A nanobody against a YlxP-like protein: mutations across one interface

A tryptophan in a surface loop is the most distinctive residue of this site. It lies on the YlxP-like protein of Listeria kieliensis, the target, and its neighbours make the site strongly mixed in character. A lysine and an arginine sit close by on one side, acidic residues are spread across the other, and isoleucines from the strands lie between them. The binder is a nanobody, which meets this surface with all three of its variable loops, CDR1, CDR2 and CDR3. Nothing here has been measured at the bench: the structures and the effects of every mutation are computed.

Target sequence: MIIRAVAAEWIIHDAMNLKEKRSVLKRVLTRTRQKYNVSIAETAFKEKWQRTEVSFAVVSDTRVQCEKETEQVLSFLDSFPEWERIKTEADWV

Starting nanobody: QVQLVETGGGLVQAGGSLRLSCAASGRTSNITSMAWFRQAPGTEREFVALILLDEDTFYADSVKGRFVISRDNDKNMAYLQMNSLKSEDTAIYYCGARQRGSRSYYKRTKNADYWGQGTQVTVSS

Folding the sequences together gives this model.
């Protein structure tokens, strides 16, 4: 059992209040959960308008497969034009 | 319809400090972030610091701990306090701003909707 945990920080470009930020997050997280079998959530900066941390975990039987799935999820998250990734931390659990 | 004007550049000895100012004028109500970039001769423009509407800040690794970005939203100003200056900090410093509704999908560490004309900072050893 191999688990990779990822925490990424994002800037949400045009949010000018929490409601606008949360709308972006809800859409992104919902679509990610629909496409990938990962545990994913906002894990920091919940009261900030233009900043968030989104974390997820990937489980597999090899490190190579965990890294592959991690890159796929990050690439999908990066595809949303409403936000920009500025920091990524990943660890083996 | 946003104009940005930088001031505060000049010559300073290594180890010294400078404070840059950026005044925004025009239609400033939709500015969602302000940033500083720099460019030395023969190099690409590089990101220095970014400040968001709610005043969160981000820095390039090369300046972290030495430079502080701040803003005064009432005056439509952004500032860059530069401490412990090194010769490699010598560059033209540009203020940039992002406006809400921009359709350009760019990284804020690479680009802005509006740019100032720049102010020269020269650090002598």

Residues are numbered sequentially along each chain, not by an antibody scheme. The tryptophan is Trp49, flanked by Lys48 and Gln50, with Arg51 just beyond. The acidic residues are Asp14, Glu20 and Glu84, and the isoleucines are Ile11 and Ile86. Each mutant below is compared with the working design, the best version reached so far, which at the outset is the starting nanobody.

Mutant 1 carries R108I, in CDR3. In the starting nanobody, Arg108 lies against Ile11 and His13 of the target, its side chain hydrogen-bonds to both the backbone and the side chain of His13, and its own backbone hydrogen-bonds to Glu84. Predicted affinity rises by a large margin, and R108I enters the working design. Ile108 gives up the side-chain hydrogen bonds but keeps the contact with Ile11 and His13 and the backbone bond to Glu84. Nearby, the binder's Thr32 gains a hydrogen bond to Asp14, and Thr109 gains two to Glu84, while Asp54 loses its bond to the backbone of Trp49. A nonpolar side chain probably suits a position beside Ile11 better than a charged one.

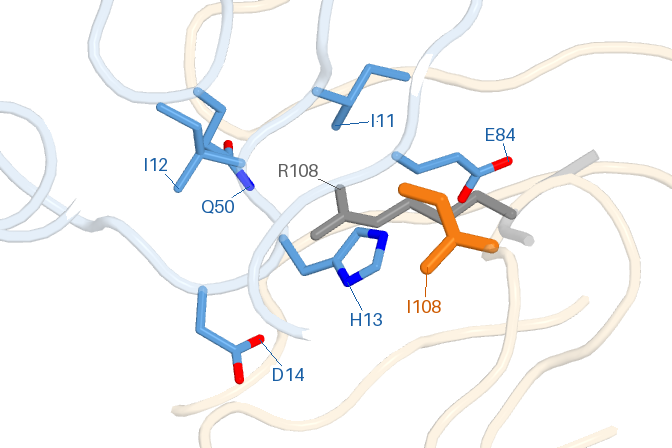
R108I in close-up, with the old side chain in gray, the new one in orange and target residues Ile11, Ile12, His13, Asp14, Gln50 and Glu84 in blue. Dashes in these pictures mark polar contacts in a single prediction; the text follows the consensus of the predictions, so the two can differ.

Mutant 2 carries D56K, in CDR2. Asp56 reaches the basic side of the site, where it forms salt bridges with both Lys48 and Arg51 of the target. Computed binding goes down sharply, and the working design keeps Asp56. Lys56 still rests against Arg51, but now as one positive charge beside another, and the binder's Phe58 loses its own contact with Arg51. The likely reason is charge: two attractions have been exchanged for a repulsion.

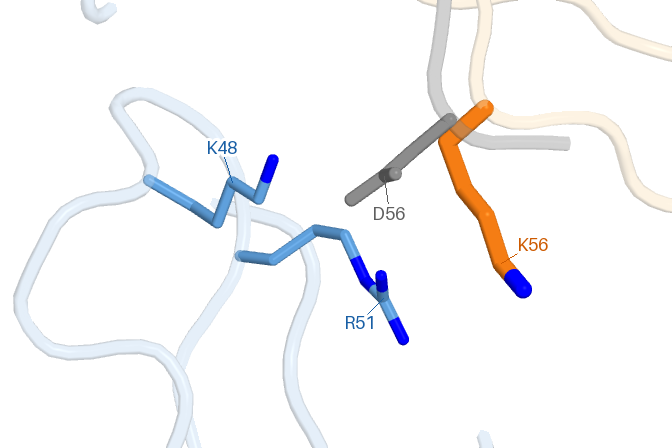
D56K in close-up, with target residues Lys48 and Arg51.

Mutant 3 carries E55R + Y105N. Glu55, in CDR2, has no lasting contact with the target, while Tyr105, in CDR3, lies against Pro81. The pair is predicted to be advantageous, a plain gain though not a dramatic one, and both mutations join the working design. Arg55 makes no lasting contact either, and Asn105 still touches Pro81. The contacts therefore do not explain the gain, and because the mutations arrive together, neither can claim it.

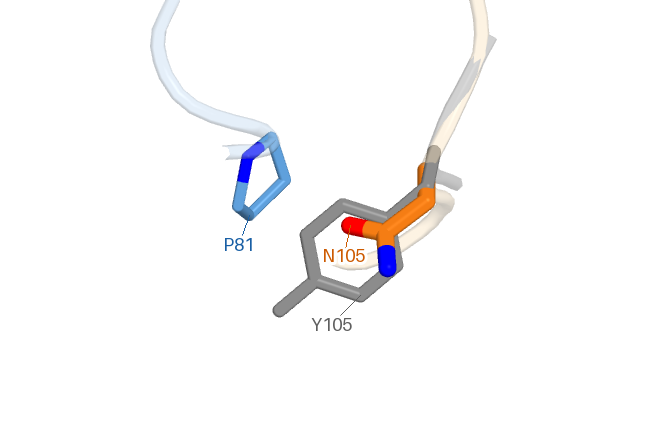
Y105N in close-up, with target residue Pro81.

Mutant 4 carries R98G + R100L, both in CDR3. These two arginines face the acidic side of the target: Arg98 touches His13 and forms a salt bridge with Asp14, while Arg100 touches Asp14 and Met16 and forms a salt bridge with Glu20. The double mutant is predicted to bind far more weakly, so both arginines stay. Gly98 reaches nothing on the target, and Leu100 keeps only the contacts with Asp14 and Met16. Thr32 also lets go of Asp14. Losing two positive charges opposite two acids is a probable cause, but this mutant alone cannot say which arginine matters more.

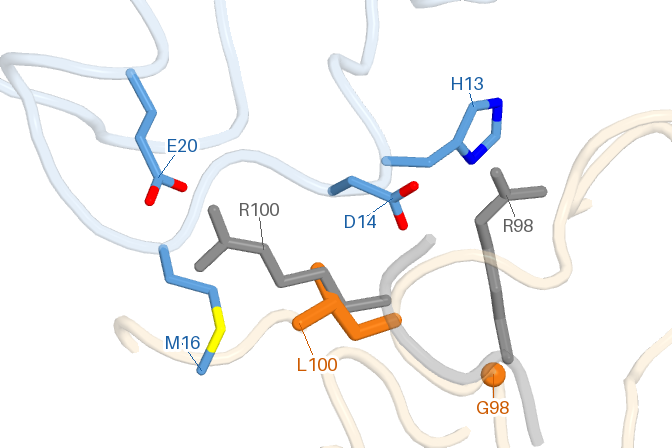
R98G and R100L in close-up, with target residues His13, Asp14, Met16 and Glu20.

Mutant 5 carries R98V, which changes the first of those arginines and leaves Arg100 in place. As before, Arg98 contacts His13 and pairs with Asp14. The mutation is predicted to be severely damaging, and the working design is unchanged. Val98 makes no lasting contact with the target, and Thr32 loses its hold on Asp14 as well as its backbone hydrogen bond to Gln50. Losing Arg98 is thus enough by itself for a large predicted fall, most simply because valine cannot offer a positive charge to Asp14. What R100L added to the previous mutant remains open.

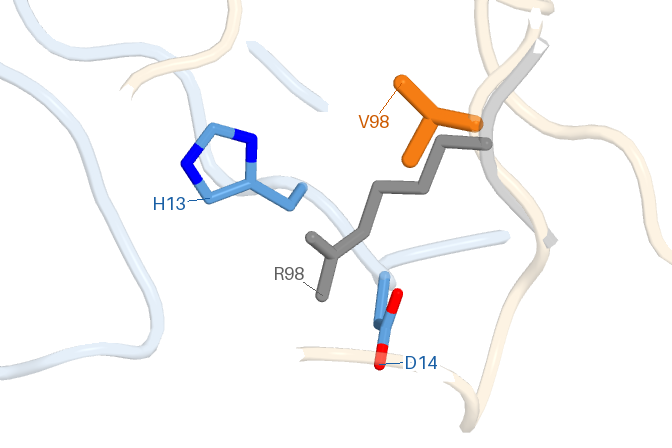
R98V in close-up, with target residues His13 and Asp14.

Mutant 6 carries K107R, in CDR3. Lys107 lies against Glu84 of the target. The swap of one positive residue for another is expected to hurt, by a clear but not extreme amount, and Lys107 is retained. On paper Arg107 does more: it keeps the contact with Glu84, adds a salt bridge to it, and hydrogen-bonds to the backbone of Arg85. The one listed loss is Asn105's contact with Pro81. These contacts do not account for the fall, a reminder that a longer tally of interactions need not mean a better predicted binder.

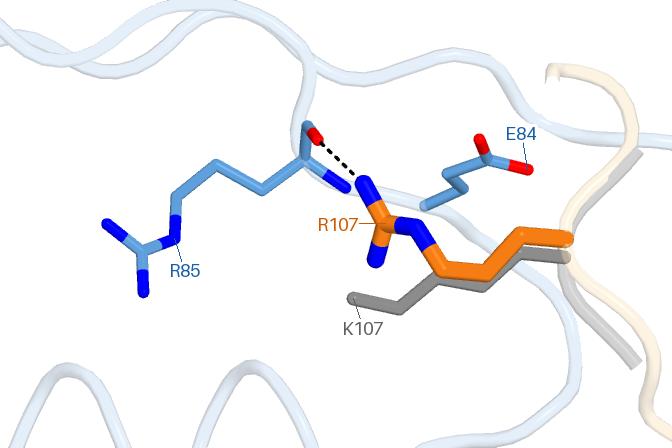
K107R in close-up, with target residues Glu84 and Arg85.

Mutant 7 carries L53M, in CDR2. Leu53 nestles against Met16, and its backbone hydrogen-bonds to Gln50. The mutation is predicted to be tolerated, with affinity about level, and the working design keeps leucine. Met53 retains both interactions and also touches Trp49 and Gln50, while the neighbouring Asp54 picks up a salt bridge with Lys48. Leucine and methionine are both nonpolar and similar in size, which probably explains why one can stand in for the other.

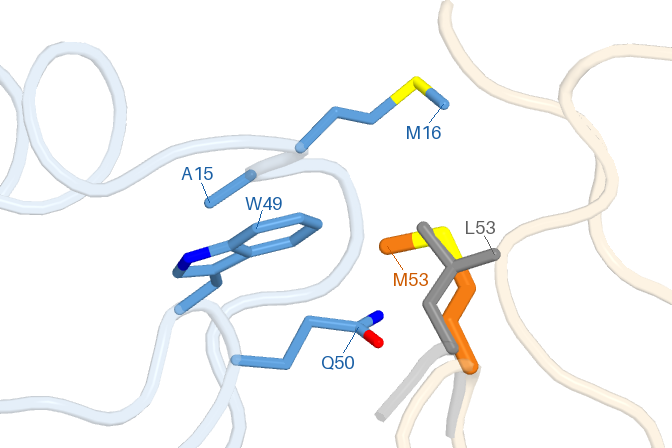
L53M in close-up, with target residues Ala15, Met16, Trp49 and Gln50.

Mutant 8 carries D54Q, in CDR2. In the working design Asp54 hovers near Lys48, Trp49 and Gln50 without settling on any of them. Computed binding goes up, again by a plain margin, and D54Q is carried forward. Gln54 lies against Lys48 and Trp49, and its side chain hydrogen-bonds to the backbone of Trp49; Leu53 also gains contact with the tryptophan. Glutamine is longer than aspartate and still polar, so it can plausibly cover part of the tryptophan and hydrogen-bond at the same time.

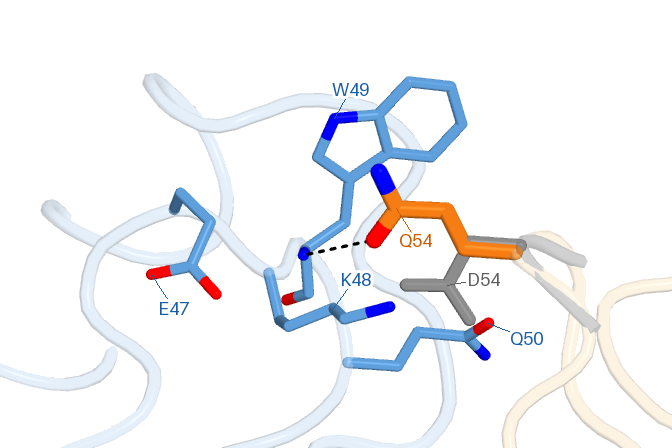
D54Q in close-up, with target residues Glu47, Lys48, Trp49 and Gln50.

Mutant 9 carries Q54L + G101T. Gln54 holds the contacts just described, and Gly101, in CDR3, gives a backbone hydrogen bond to Asp14. Together the mutations are predicted to weaken binding, and neither is adopted. Leu54 still touches Trp49 but loses Lys48 and the hydrogen bond, Thr101 has no lasting contact, and Leu53 drops away from Trp49. Leucine has no polar group with which to replace the lost hydrogen bond, a likely part of the cost, though the share due to G101T is unknown.

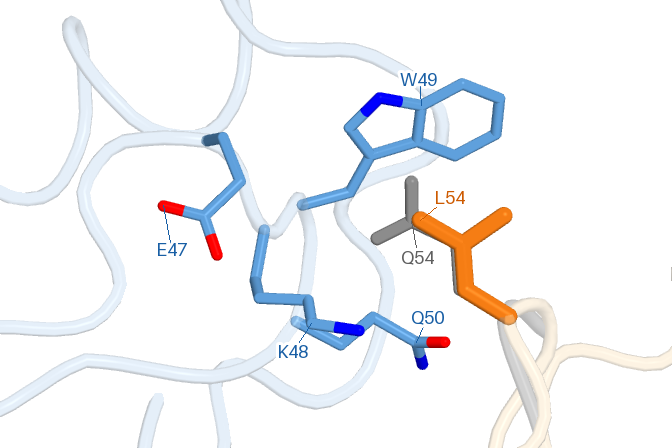
Q54L in close-up, with target residues Glu47, Lys48, Trp49 and Gln50.

Mutant 10 carries L52Y + I108N. Leu52, in CDR2, packs against Ile11 and Gln50, while Ile108 touches His13 and keeps its backbone hydrogen bond to Glu84. Predicted affinity falls steeply, and the working design stands. Tyr52 contacts the same two target residues as leucine did, but Asn108 only grazes His13 and loses the bond to Glu84. Further off, Thr32 loses its hydrogen bond to Asp14, and Asp56 and Phe58 lose contact with Arg51. The visible damage at position 108 hints that polar asparagine fits poorly there, but the two mutations are not separated.

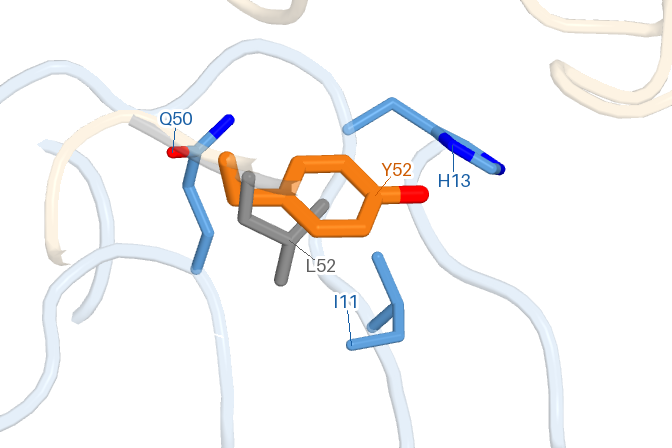
L52Y in close-up, with target residues Ile11, His13 and Gln50.

Mutant 11 carries Q54Y + G101Q, returning to two positions already examined. Gln54 touches Lys48 and Trp49 and hydrogen-bonds to the latter's backbone; Gly101 bonds to Asp14 through its own backbone. The pair is predicted to be damaging, to a moderate degree, and is set aside. Tyr54 keeps Trp49 alone, Gln101 merely brushes Asp14, Leu53 loses Trp49 and Gln50, and Asp56 loses its packing against Arg51. An aromatic ring beside Trp49 evidently does not make up for these losses in the model, although the blame cannot be divided between the two mutations.

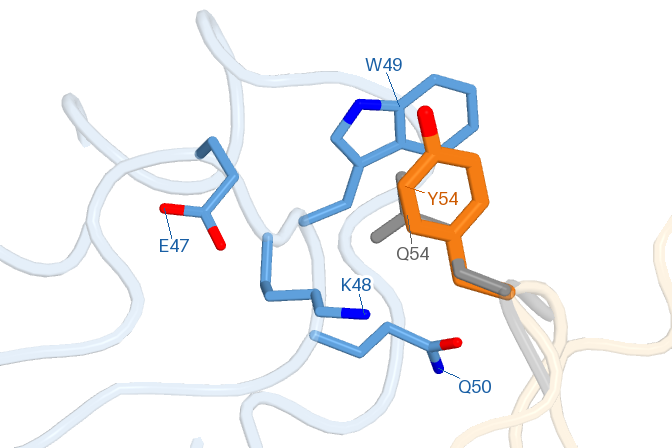
Q54Y in close-up, with target residues Glu47, Lys48, Trp49 and Gln50.

Mutant 12 carries G101V alone. Gly101's one listed contact is the backbone hydrogen bond to Asp14. Computed binding hardly moves, and glycine stays in the working design. Val101 loses that bond and gains nothing lasting in return, so the bond seems to contribute little to the prediction. This shifts some suspicion for the two earlier double mutants toward position 54, but only some, since threonine and glutamine at 101 are never tested alone.

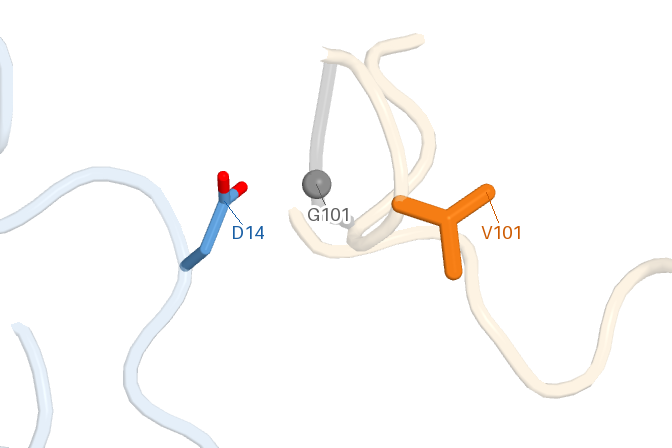
G101V in close-up, with target residue Asp14.

Mutant 13 carries F58L, in CDR2. Phe58 spans Ile11, Arg51 and Ile86 on the target's strands. The change is predicted to be tolerated, with no real shift either way, and phenylalanine is kept. Leu58 touches only Ile86, but the binder's Leu50 moves into contact with Ile11. A smaller nonpolar side chain is apparently sufficient here, perhaps because that neighbour makes up some of the lost contact.

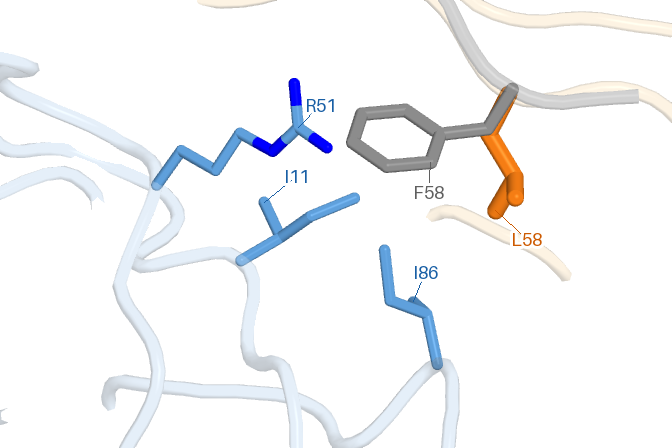
F58L in close-up, with target residues Ile11, Arg51 and Ile86.

Mutant 14 carries L53I + R100Y. Leu53 now touches Met16, Trp49 and Gln50, with its backbone hydrogen-bonded to Gln50, and Arg100 contacts Asp14 and Met16 and forms a salt bridge with Glu20. The double mutant is expected to bind about as well as the working design, which is left alone. Ile53 reproduces every contact of leucine. Tyr100 holds Asp14 and Met16, touches Glu20, and replaces the salt bridge with a hydrogen bond. A polar aromatic residue may therefore serve in place of the charge, although a small gain at one position could be masking a small loss at the other.

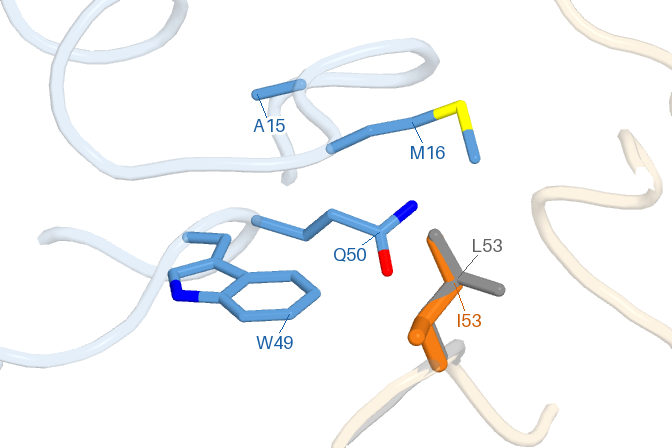
L53I in close-up, with target residues Ala15, Met16, Trp49 and Gln50.

Mutant 15 carries L50W, in CDR2. Leu50 sits at the margin of the interface, just reaching Ile11. The mutant is predicted to bind more weakly, and leucine remains. Trp50 does pack against Ile11, yet Thr32 loses its contacts with Asp14, and Arg98 loses its salt bridge with the same residue. Tryptophan is much larger than leucine, and its bulk may be what disturbs these more valuable contacts.

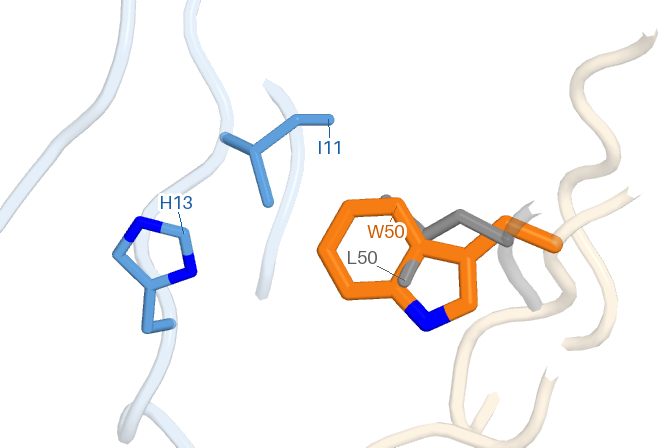
L50W in close-up, with target residues Ile11 and His13.

Mutant 16 carries I108D. Ile108 touches His13 and hydrogen-bonds through its backbone to Glu84. Predicted affinity declines clearly, and the working design holds on to isoleucine. Asp108 sits near Glu84 with the same negative charge and has lost both of the old contacts. Arg98 exchanges its salt bridge with Asp14 for a hydrogen bond to His13, Thr32 loses its bond to Asp14, and Lys107 turns to the backbones of Asp78 and Phe80. Repulsion between the two acids is the likeliest cause.

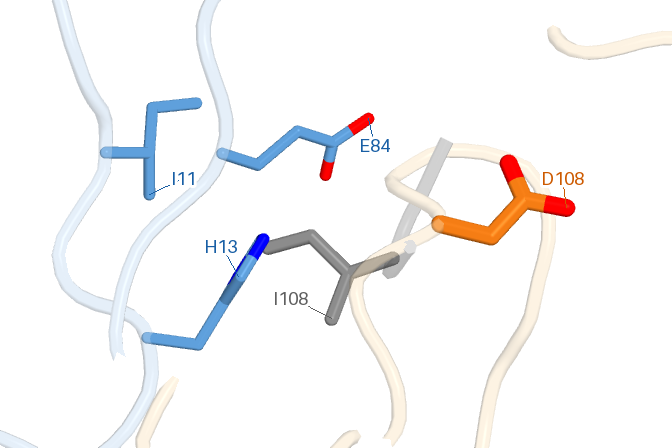
I108D in close-up, with target residues Ile11, His13 and Glu84.

Mutant 17 carries T32E, in CDR1. Thr32 is small but busy: its side chain hydrogen-bonds to Asp14 and to the backbone of His13, its backbone bonds to Gln50, and it packs against Asp14 and Met16. The mutation is predicted to be very damaging, and threonine stays. Glu32 finds hydrogen bonds to the backbone of Asp14 and to Gln50, but it places a negative charge near that of Asp14. Arg98 also loses its salt bridge there. Like charges probably explain much of the fall.

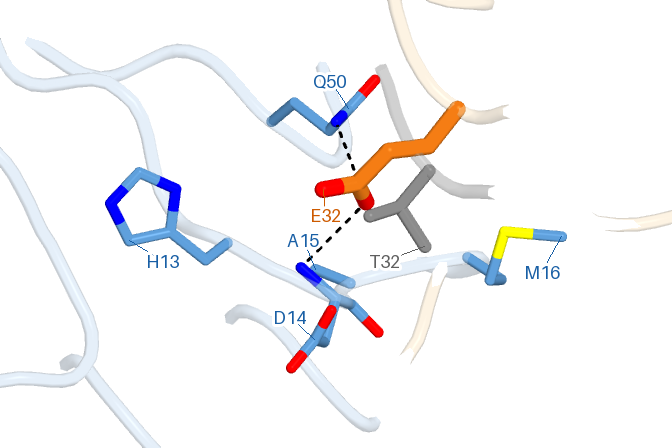
T32E in close-up, with target residues His13, Asp14, Ala15, Met16 and Gln50.

Mutant 18 carries L52V + Y106M. Leu52 packs against Ile11 and Gln50, and Tyr106, in CDR3, only skims His13. Computed binding goes down by a plain amount, and neither mutation is taken up. Val52 keeps Gln50 but loses Ile11, Met106 skims His13 just as tyrosine did, and Asn105 comes away from Pro81. The shorter reach of valine is a reasonable suspect, but Y106M has not been ruled out.

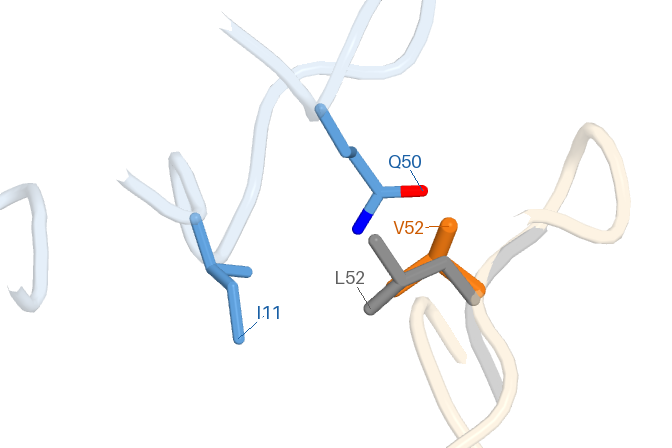
L52V in close-up, with target residues Ile11 and Gln50.

The best design overall is therefore the one left by mutant 8. It carries R108I, E55R, Y105N and D54Q, and its predicted affinity is far above that of the starting nanobody.

Final nanobody: QVQLVETGGGLVQAGGSLRLSCAASGRTSNITSMAWFRQAPGTEREFVALILLQRDTFYADSVKGRFVISRDNDKNMAYLQMNSLKSEDTAIYYCGARQRGSRSNYKITKNADYWGQGTQVTVSS

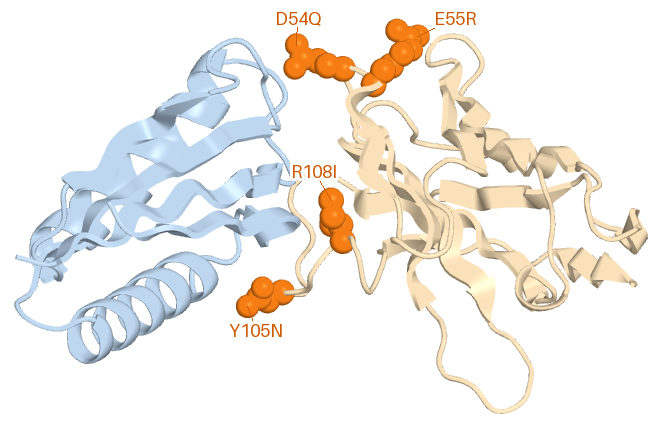
The whole final complex, with the target in pale blue, the binder in pale orange and the side chains that differ from the start as orange spheres.

What does this target want from a binder? The predictions favor, above all, charges that oppose its own. On the acidic side, Arg98 facing Asp14 is the firmest requirement, since its loss alone is costly. Position 100 looks more flexible: arginine serves well, and tyrosine appears acceptable, though it was tried only alongside L53I. Position 107 favors lysine over arginine, for reasons the contacts do not reveal. On the basic side, Asp56 answers Lys48 and Arg51, and a positive residue there is to be avoided.

Between these charged zones, the predictions favor nonpolar side chains of moderate size. Isoleucine suits position 108, where arginine and aspartate both do worse, and asparagine looks poor in a double mutant. Leucine remains the best choice seen at position 52, though both alternatives came with a second mutation. Position 53 accepts leucine or methionine, and probably isoleucine; position 58 accepts phenylalanine or leucine; position 50 should not be filled with tryptophan.

Beside Trp49, position 54 favors glutamine, which combines reach with a hydrogen bond; leucine and tyrosine look worse there, with some doubt because position 101 changed too. Position 32 favors a small polar threonine, and a negative charge so near Asp14 should be avoided. Position 101 tolerates valine as well as glycine. The benefit of E55R + Y105N is best treated as belonging to the pair until each is tested alone.